# Swapping residues in an antibody against a bacterial regulatory protein

The target is a regulatory protein from Enterobacterales: METIRKILTRQEVKNILRIKADSSLQDMINAGKFPKGFKIGLRRVGWYEDEVLAWLKEREEEARGTAA

The starting antibody Fv, numbered sequentially along its heavy (H:) and light (L:) chains, is: VH: QVQLVQSGAEVKKPGASVKVSCKASGYNFTDYLMHWVRQAPGQGLEWMGWIDPYDGDTNYAQKVQGRVTMTADTSTSTAYMDLRSLRSDDTAVYYCARWLIDGDDDVWGQGTTVTVSS VL: DIVMTQTPLSLSVTPGQPASISCKSSQSLVEPKGVNLLYWYLQKPGQPPQLLIYEASNRASGVPDRFSGSGSGTDFTLKISRVEAEDVGIYYCMQDLGNSGTFGQGTKVEIK

Modelled complex:
């Protein structure tokens, strides 16, 4: 059974990360702190949701790990 | 409501240039590629290329490589296709289009007729 | 470079009869997860193209169930189970990999 990986738009990524400005997301990408979106073929533009959620989980664990 | 509205018809002589505009509304302009497709009279659809309005990246069809420039103005949500060194076989209807993976909001502009004749 | 070949190029159909259009690609259109990157469009007279089928077999929103797509890899088929007058126009297959050869040549469907 195939599981279709959801592709998020830039706006959906900003919503998940709670970022309002495009420039804030781009700064994170340019600094290597957030993965660059892909452009594959004619329609596949964006980020895989599972990878965005995994990235967020890692950052959350790093922030809490420093308190322990 | 998602909409792509293109500039009006153009008549040009061979060797001239044409710049067709495509104004987007009803969606986040920088989230999606903008495609350009043309159709000569009585002929099929021919993909010309895409632009990513977010970063200005482009990908052009080989047949028009070197003669086309695609740009985007994010402040007006408008994409442009500039075709230079026009020939009579560039006579066509030119469409802009935004395409999605699942096709629910596949959107095309109304088309812009460009006629190249001496 | 990908070549998309449609057959037939023209089709004259009695109303209520089925129609079938073939699209063949010079390269496989299957991406690693098994999705076929093939789309079908209808261009009615005087209108821009409209999407009928995405990813080989899925009907776009609002498309009647008399339209169906099938096929995999390099060979794809669009079927219209009972052709109606509103189905007149030119049908195109489209590959989603990009570059040259994005669209087939088109198949003109007419009512006879």
């Amino acid at each position: 059974m195939e599981t279709i990986r959801k592709i998020l738009t830039r706006q959906e990524v900003k919503n998940i990360l709670r970022i309002k400005a495009d420039s804030s997301l781009q700064d994170m990408i340019n600094a290597g702190k957030f993965p660059k979106g892909f452009k594959i073929g004619l329609r596949r533009v964006g980020w895989y949701e599972d990878e965005v959620l995994a990235w967020l989980k890692e950052r959350e664990e790093e922030a809490r790990g420093t308190a322990a | 409501q998602v909409q792509l509205v293109q500039s009006g018809a153009e008549v040009k002589k061979p060797g001239a240039s044409v710049k067709v505009s495509c104004k987007a509304s009803g969606y986040n302009f920088t989230d999606y590629l903008m495609h350009w497709v043309r159709q000569a009279p009585g002929q099929g659809l021919e993909w010309m290329g895409w632009i990513d309005p977010y970063d200005g990246d482009t990908n052009y069809a080989q047949k028009v490589q070197g003669r086309v420039t695609m740009t985007a103005d994010t402040s007006t949500s408008t994409a442009y296709m500039d075709l230079r060194s026009l020939r009579s076989d560039d006579t066509a209807v030119y469409y802009c289009a935004r395409w999605l993976i699942d096709g629910d909001d596949d959107v095309w502009g109304q088309g812009t007729t460009v006629t190249v004749s001496s | 470079d990908i070549v998309m070949t449609q057959t037939p190029l023209s089709l004259s159909v009695t109303p209520g009869q089925p129609a079938s259009i073939s699209c063949k690609s010079s390269q496989s259109l299957v991406e690693p997860k098994g999705v076929n990157l093939l789309y079908w469009y209808l261009q009615k007279p005087g209108q821009p193209p409209q999407l009928l089928i995405y990813e080989a077999s899925n009907r776009a929103s609002g498309v009647p169930d008399r339209f169906s797509g099938s096929g995999s890899g390099t060979d794809f088929t669009l079927k219209i189970s009972r052709v109606e007058a509103e189905d007149v126009g030119i049908y195109y297959c489209m590959q989603d990999l990009g570059n040259s050869g994005t669209f087939g040549q088109g198949t003109k469907v007419e009512i006879k």

All structures and binding outcomes here come from computational prediction, not from measurement.

## L:K33H

Does the L:K33H variant gain or lose affinity compared with the starting design?

Prediction: It loses affinity. L:K33, in CDR-L1, only grazes target R5. With histidine there, the antibody cannot be placed reliably on the target, a result that so faint a contact does not explain.

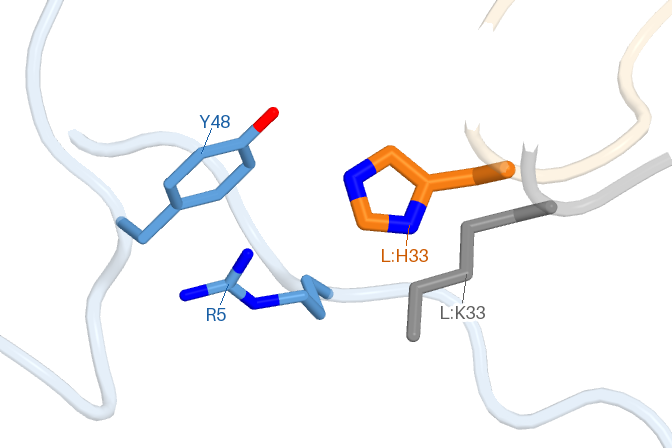
L:K33H is overlaid on the earlier pose, with the old side chain gray, the new one orange and target R5 and Y48 blue. Dashes in these pictures mark polar contacts in a single prediction; a bond that most other predictions lack is treated as absent in the text.

## H:W50D, L:E55K and L:L97N

If you try H:W50D, L:E55K and L:L97N together, what do you anticipate for binding?

Prediction: A large decline. Beforehand, H:W50 rests against target K39, L:E55 forms a salt bridge with target R44, and L:L97 brushes target G41 and L42. The variant has no dependable pose. Losing an aromatic surface and reversing a charge beside arginine are plausible causes, but neither is tested alone.

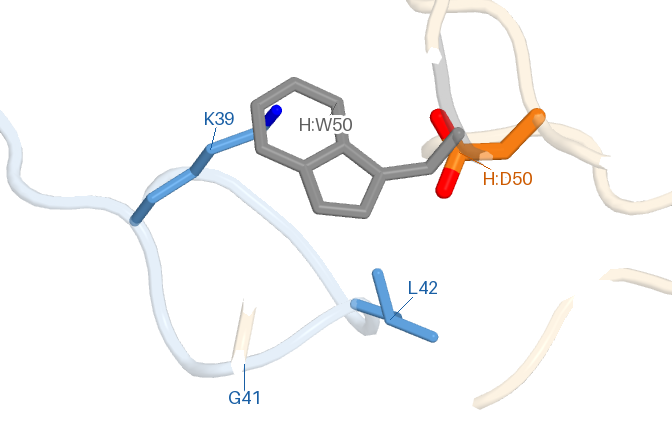
H:W50D is shown with target K39, G41 and L42.

## H:L100K

Would you expect H:L100K to help the antibody engage the target?

Prediction: No, it should hinder engagement. H:L100, in CDR-H3, hydrogen-bonds through its backbone to target R43, whereas the variant's placement is uncertain. Lysine has the same backbone, so the cause is unclear. The starting design remains the best design so far.

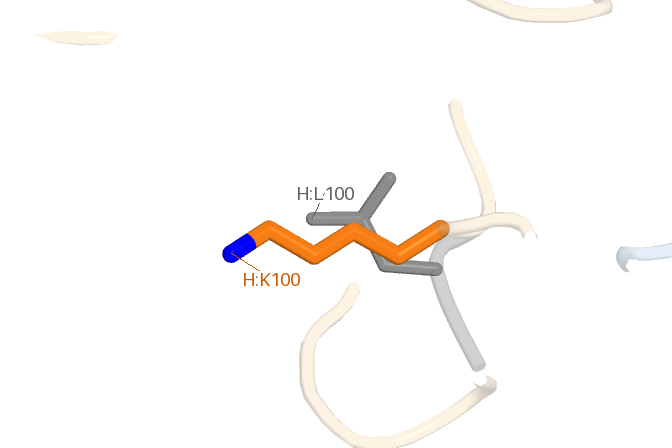
H:L100K is overlaid on the earlier pose, with no target residue near enough to draw.

## H:D31Y, H:L100K and L:K33H

Does combining H:D31Y, H:L100K and L:K33H help or hurt?

Prediction: It helps greatly, and all three swaps are carried forward. The antibody shifts on the target. In CDR-H1, H:D31 lies against target T9 and R10 and bonds to the Q11 backbone; H:Y31 instead meets target S23 and Q26 and hydrogen-bonds to D27. L:H33 now sits against target I7 and T9 and bonds to the I7 backbone, while H:K100 only skims target R43.

Elsewhere, H:D52 gains a salt bridge with target K36, H:Y54 bonds to the backbone of target N30, and H:L33 moves from target V45 to K39. Two of these swaps hurt singly, which suggests that their effect depends on the accompanying swaps and the pose.

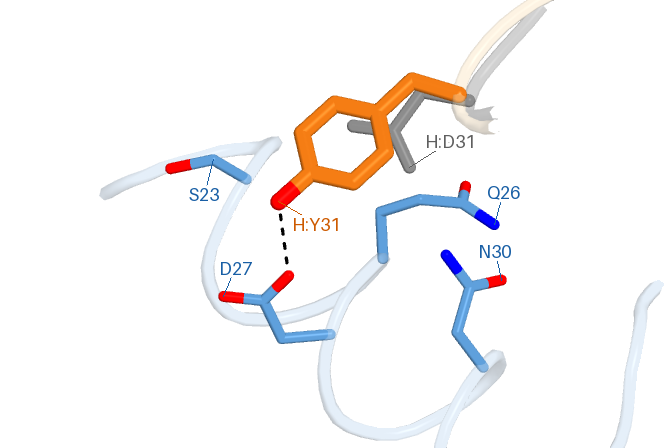
H:D31Y is shown with target S23, Q26, D27 and N30, the old binder overlaid on the new pose.

## H:T30N

Does H:T30N bring stronger binding than that of the best design so far?

Prediction: No, binding is about the same, and the swap is not kept. Threonine and asparagine both make only glancing contact with target N30, so this CDR-H1 position seems peripheral.

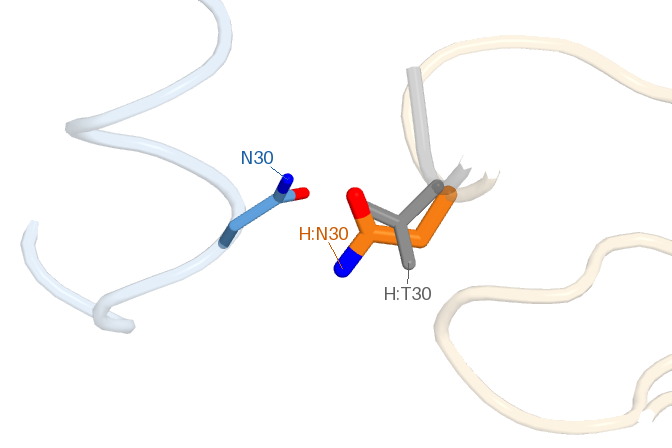
H:T30N is shown beside target N30.

## H:Y54D, L:D96M and L:G98S

Does a variant with H:Y54D, L:D96M and L:G98S gain or lose affinity?

Prediction: It loses affinity and is set aside. H:Y54D trades packing and a hydrogen bond at target N30 for a salt bridge with target K36. In CDR-L3, L:D96M keeps its backbone bond to target L42 but gives up a salt bridge and a hydrogen bond with target R43. L:G98S loses a backbone bond to target I40. Any of these losses could contribute.

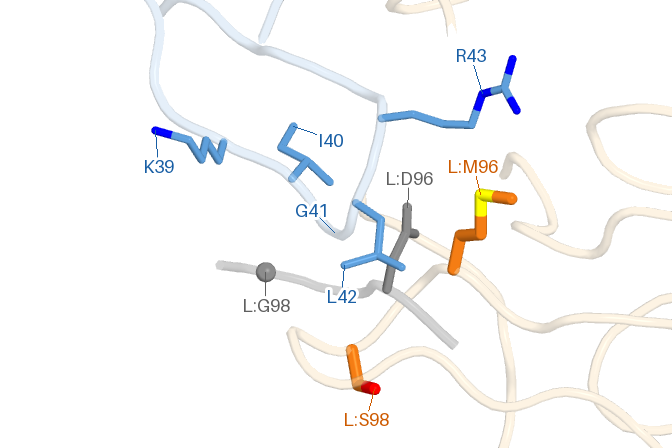
L:D96M and L:G98S are shown with target K39, I40, G41, L42 and R43.

## H:L33D

If you try H:L33D, what outcome for binding do you anticipate?

Prediction: An improvement, and the swap joins the best design so far. Leucine at this CDR-H1 position merely leans on target K39, whereas aspartate forms a salt bridge with it. Giving the lysine a negative partner probably explains the gain. H:Y31 also picks up packing against target D27.

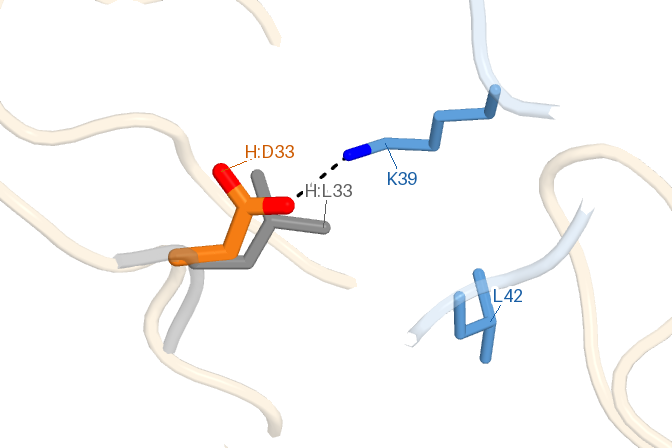
H:L33D is shown with target K39 and L42.

## L:L37T

Would you expect L:L37T to help engagement?

Prediction: No, it should hinder it, so leucine stays. L:L37, in CDR-L1, lies against target R44, which the shorter threonine hardly reaches. New contacts from L:V35 to target R44 and from L:G98 to target L42 apparently fail to compensate.

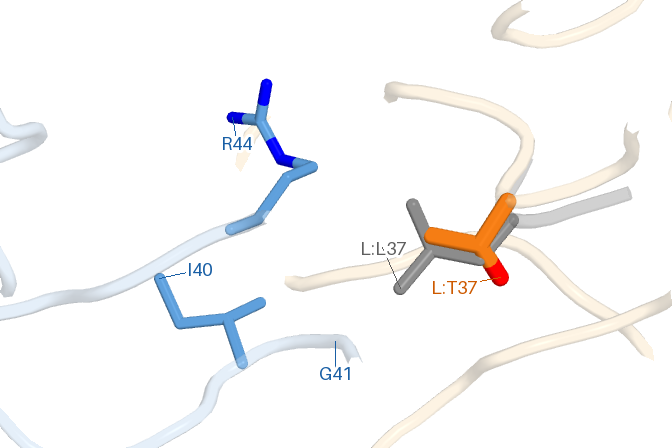
L:L37T is shown with target I40, G41 and R44.

## L:N99D

Does L:N99D help or hurt?

Prediction: Neither, and asparagine stays. Both side chains at this CDR-L3 position rest against target K39, and no new salt bridge appears. An acid near a lysine is not automatically useful, perhaps because the geometry is unsuitable or because H:D33 already pairs with that charge.

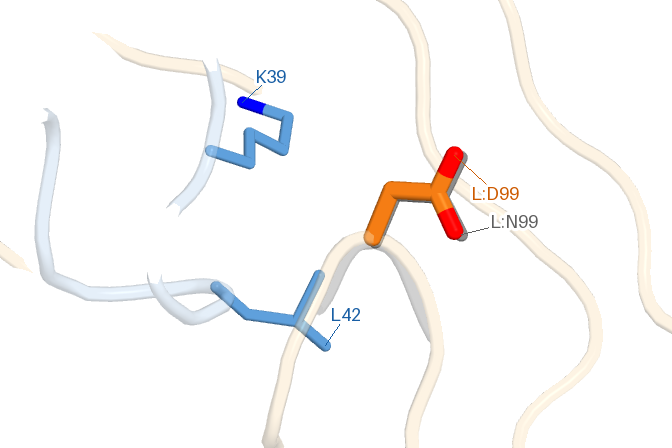
L:N99D is shown with target K39 and L42.

## L:D96Y

Does L:D96Y give stronger binding than the best design so far?

Prediction: No, binding weakens sharply, and the swap is dropped. L:D96 hydrogen-bonds to the backbone of target L42 and R43. Tyrosine touches both residues and preserves the backbone-to-backbone bond with L42, but loses the side-chain bonds. H:Y31 also loses its packing on target D27. A compact carboxylate seems to fit this target loop much better than a bulky ring.

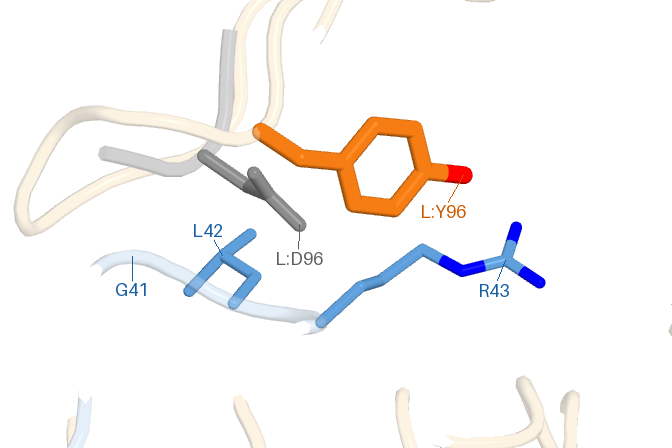
L:D96Y is shown with target G41, L42 and R43.

## L:Y39A

Does the L:Y39A variant gain or lose affinity?

Prediction: Neither; affinity is roughly conserved, and the swap is not adopted. L:Y39, in CDR-L1, sits against target R43, while alanine makes no lasting contact. The ring therefore looks dispensable.

H:W47 also loses contact with target L42, and L:D96 loses hydrogen bonds to the backbone of target L42 and R43. Those bonds alone may thus not explain the cost of L:D96Y, where bulk or lost charge could matter too.

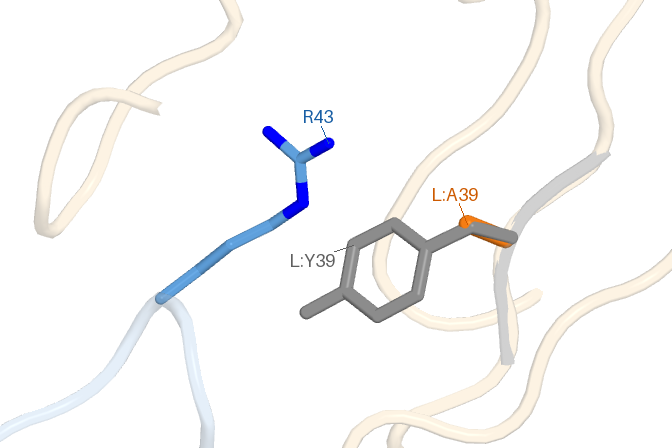
L:Y39A is shown beside target R43.

## L:H33I, L:G98S and L:N99D

What do you anticipate for binding with L:H33I, L:G98S and L:N99D together?

Prediction: A large decline, so none is kept. L:I33 touches target I7 and I40 but lacks histidine's bond to the I7 backbone and its contact with T9. L:G98S again loses the backbone bond to target I40, and L:D99 leaves target K39; both now just brush target L42. Since L:N99D is neutral alone, suspicion falls on the other two swaps or on the combination.

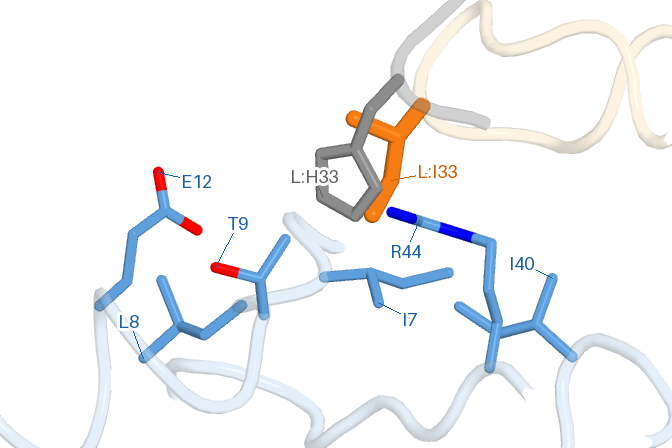
L:H33I is shown with target I7, L8, T9, E12, I40 and R44.

## L:L37Y

Would you expect L:L37Y to help the antibody engage its target?

Prediction: No, it should hinder engagement, and leucine is retained. Tyrosine reaches target I40 and G41 as well as R44. However, L:E31 loses its salt bridge with target R44, L:P32 leaves target I7, and H:I101 exchanges target R10 for V45. The larger ring seems to gain contacts at the expense of other residues.

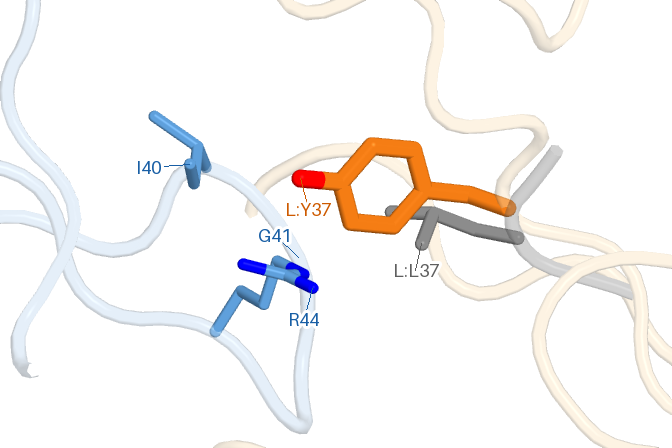
L:L37Y is shown with target I40, G41 and R44.

## H:Y31D

Does H:Y31D, which restores the starting residue, help or hurt?

Prediction: It hurts, so tyrosine stays. H:Y31 covers target S23, Q26 and D27 and hydrogen-bonds to D27. Aspartate still touches target Q26 and bonds to N30, but puts its negative charge close to that of D27. Repulsion and reduced packing probably both count. This swap isolates the position and supports a contribution from tyrosine itself in the shifted pose.

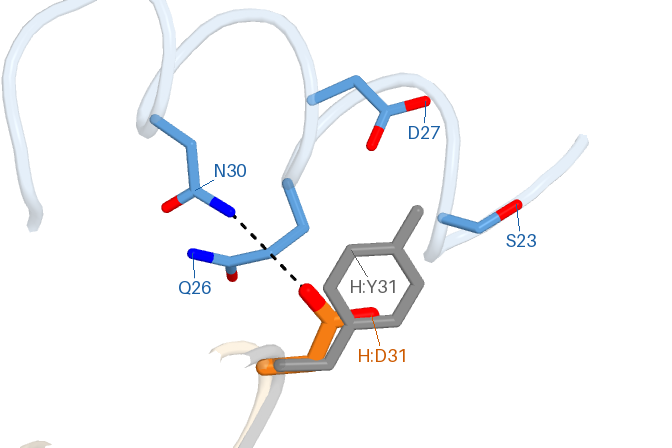
H:Y31D is shown with target S23, Q26, D27 and N30.

## H:T30S

Does H:T30S bring about stronger binding than the best design so far?

Prediction: No, binding roughly matches, and threonine stays. Serine, like threonine, scarcely meets target N30, so the missing methyl group appears unimportant.

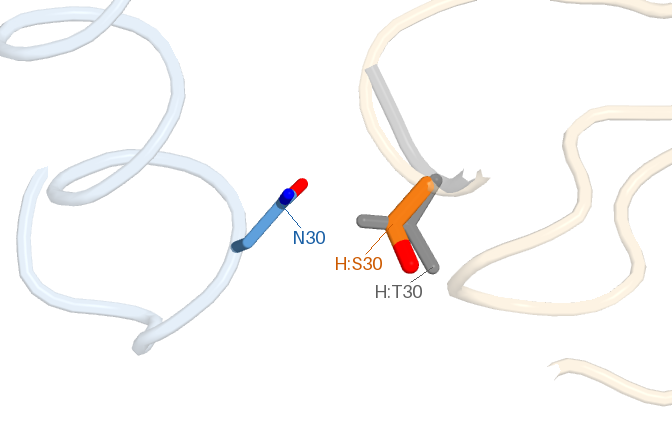
H:T30S is shown beside target N30.

## L:S100G

Does the L:S100G variant gain or lose affinity?

Prediction: Neither; affinity is essentially unchanged, and serine stays. Either residue at this CDR-L3 position only grazes target L42, which suggests that the side chain contributes little.

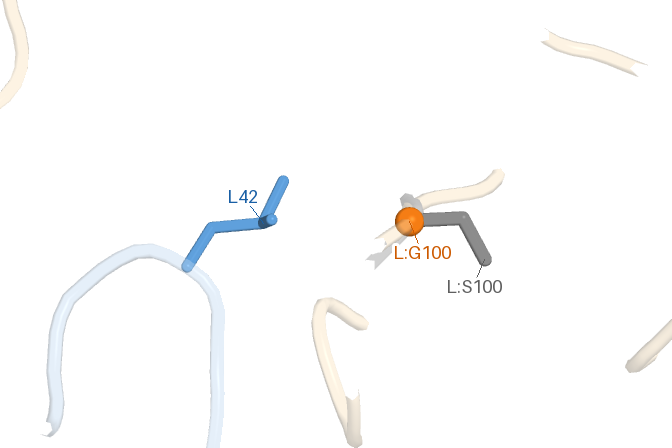
L:S100G is shown beside target L42.

## The resulting design and what the target wants

The best design overall carries H:D31Y, H:L33D, H:L100K and L:K33H. It is predicted to bind far better than the start, with a confidently modelled interface.

Its sequence is: VH: QVQLVQSGAEVKKPGASVKVSCKASGYNFTYYDMHWVRQAPGQGLEWMGWIDPYDGDTNYAQKVQGRVTMTADTSTSTAYMDLRSLRSDDTAVYYCARWKIDGDDDVWGQGTTVTVSS VL: DIVMTQTPLSLSVTPGQPASISCKSSQSLVEPHGVNLLYWYLQKPGQPPQLLIYEASNRASGVPDRFSGSGSGTDFTLKISRVEAEDVGIYYCMQDLGNSGTFGQGTKVEIK

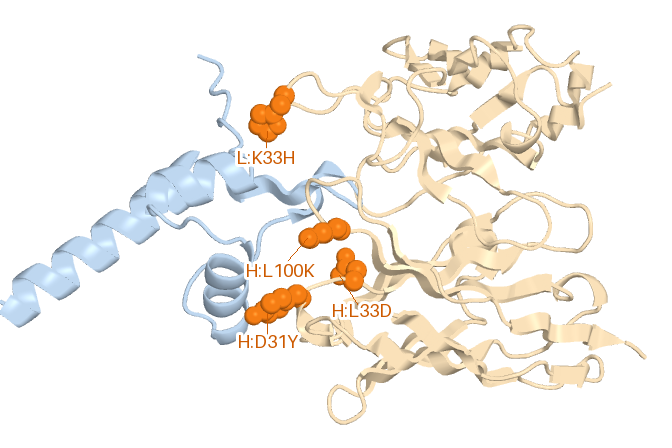
The whole final complex shows the target in pale blue, the binder in pale orange and the side chains that differ from the start as orange spheres.

The predictions favor well-placed acids facing the target's basic residues. H:D33 against target K39 has direct support from a single swap. The final model also pairs H:D52 and H:D55 with target K36, H:D106 with target R43, and L:E31 and L:E55 with target R44, though none of these is tested alone.

They also favor a small acid at L:96 against the target's L42–R43 loop, tyrosine at H:31 against the target helix bearing S23, Q26 and D27, and a medium-sized hydrophobic residue at L:37 beside target R44. L:H33 and L:G98, which bond to the target backbone, look worth keeping, although that support comes only from combined swaps. H:K100 has no demonstrated benefit of its own.

The changes to avoid are an acid at H:31 beside target D27, a bulky ring at L:96 or L:37, and a short polar residue at L:37. The swaps tried singly at H:30, L:39, L:99 and L:100 leave predicted binding about the same.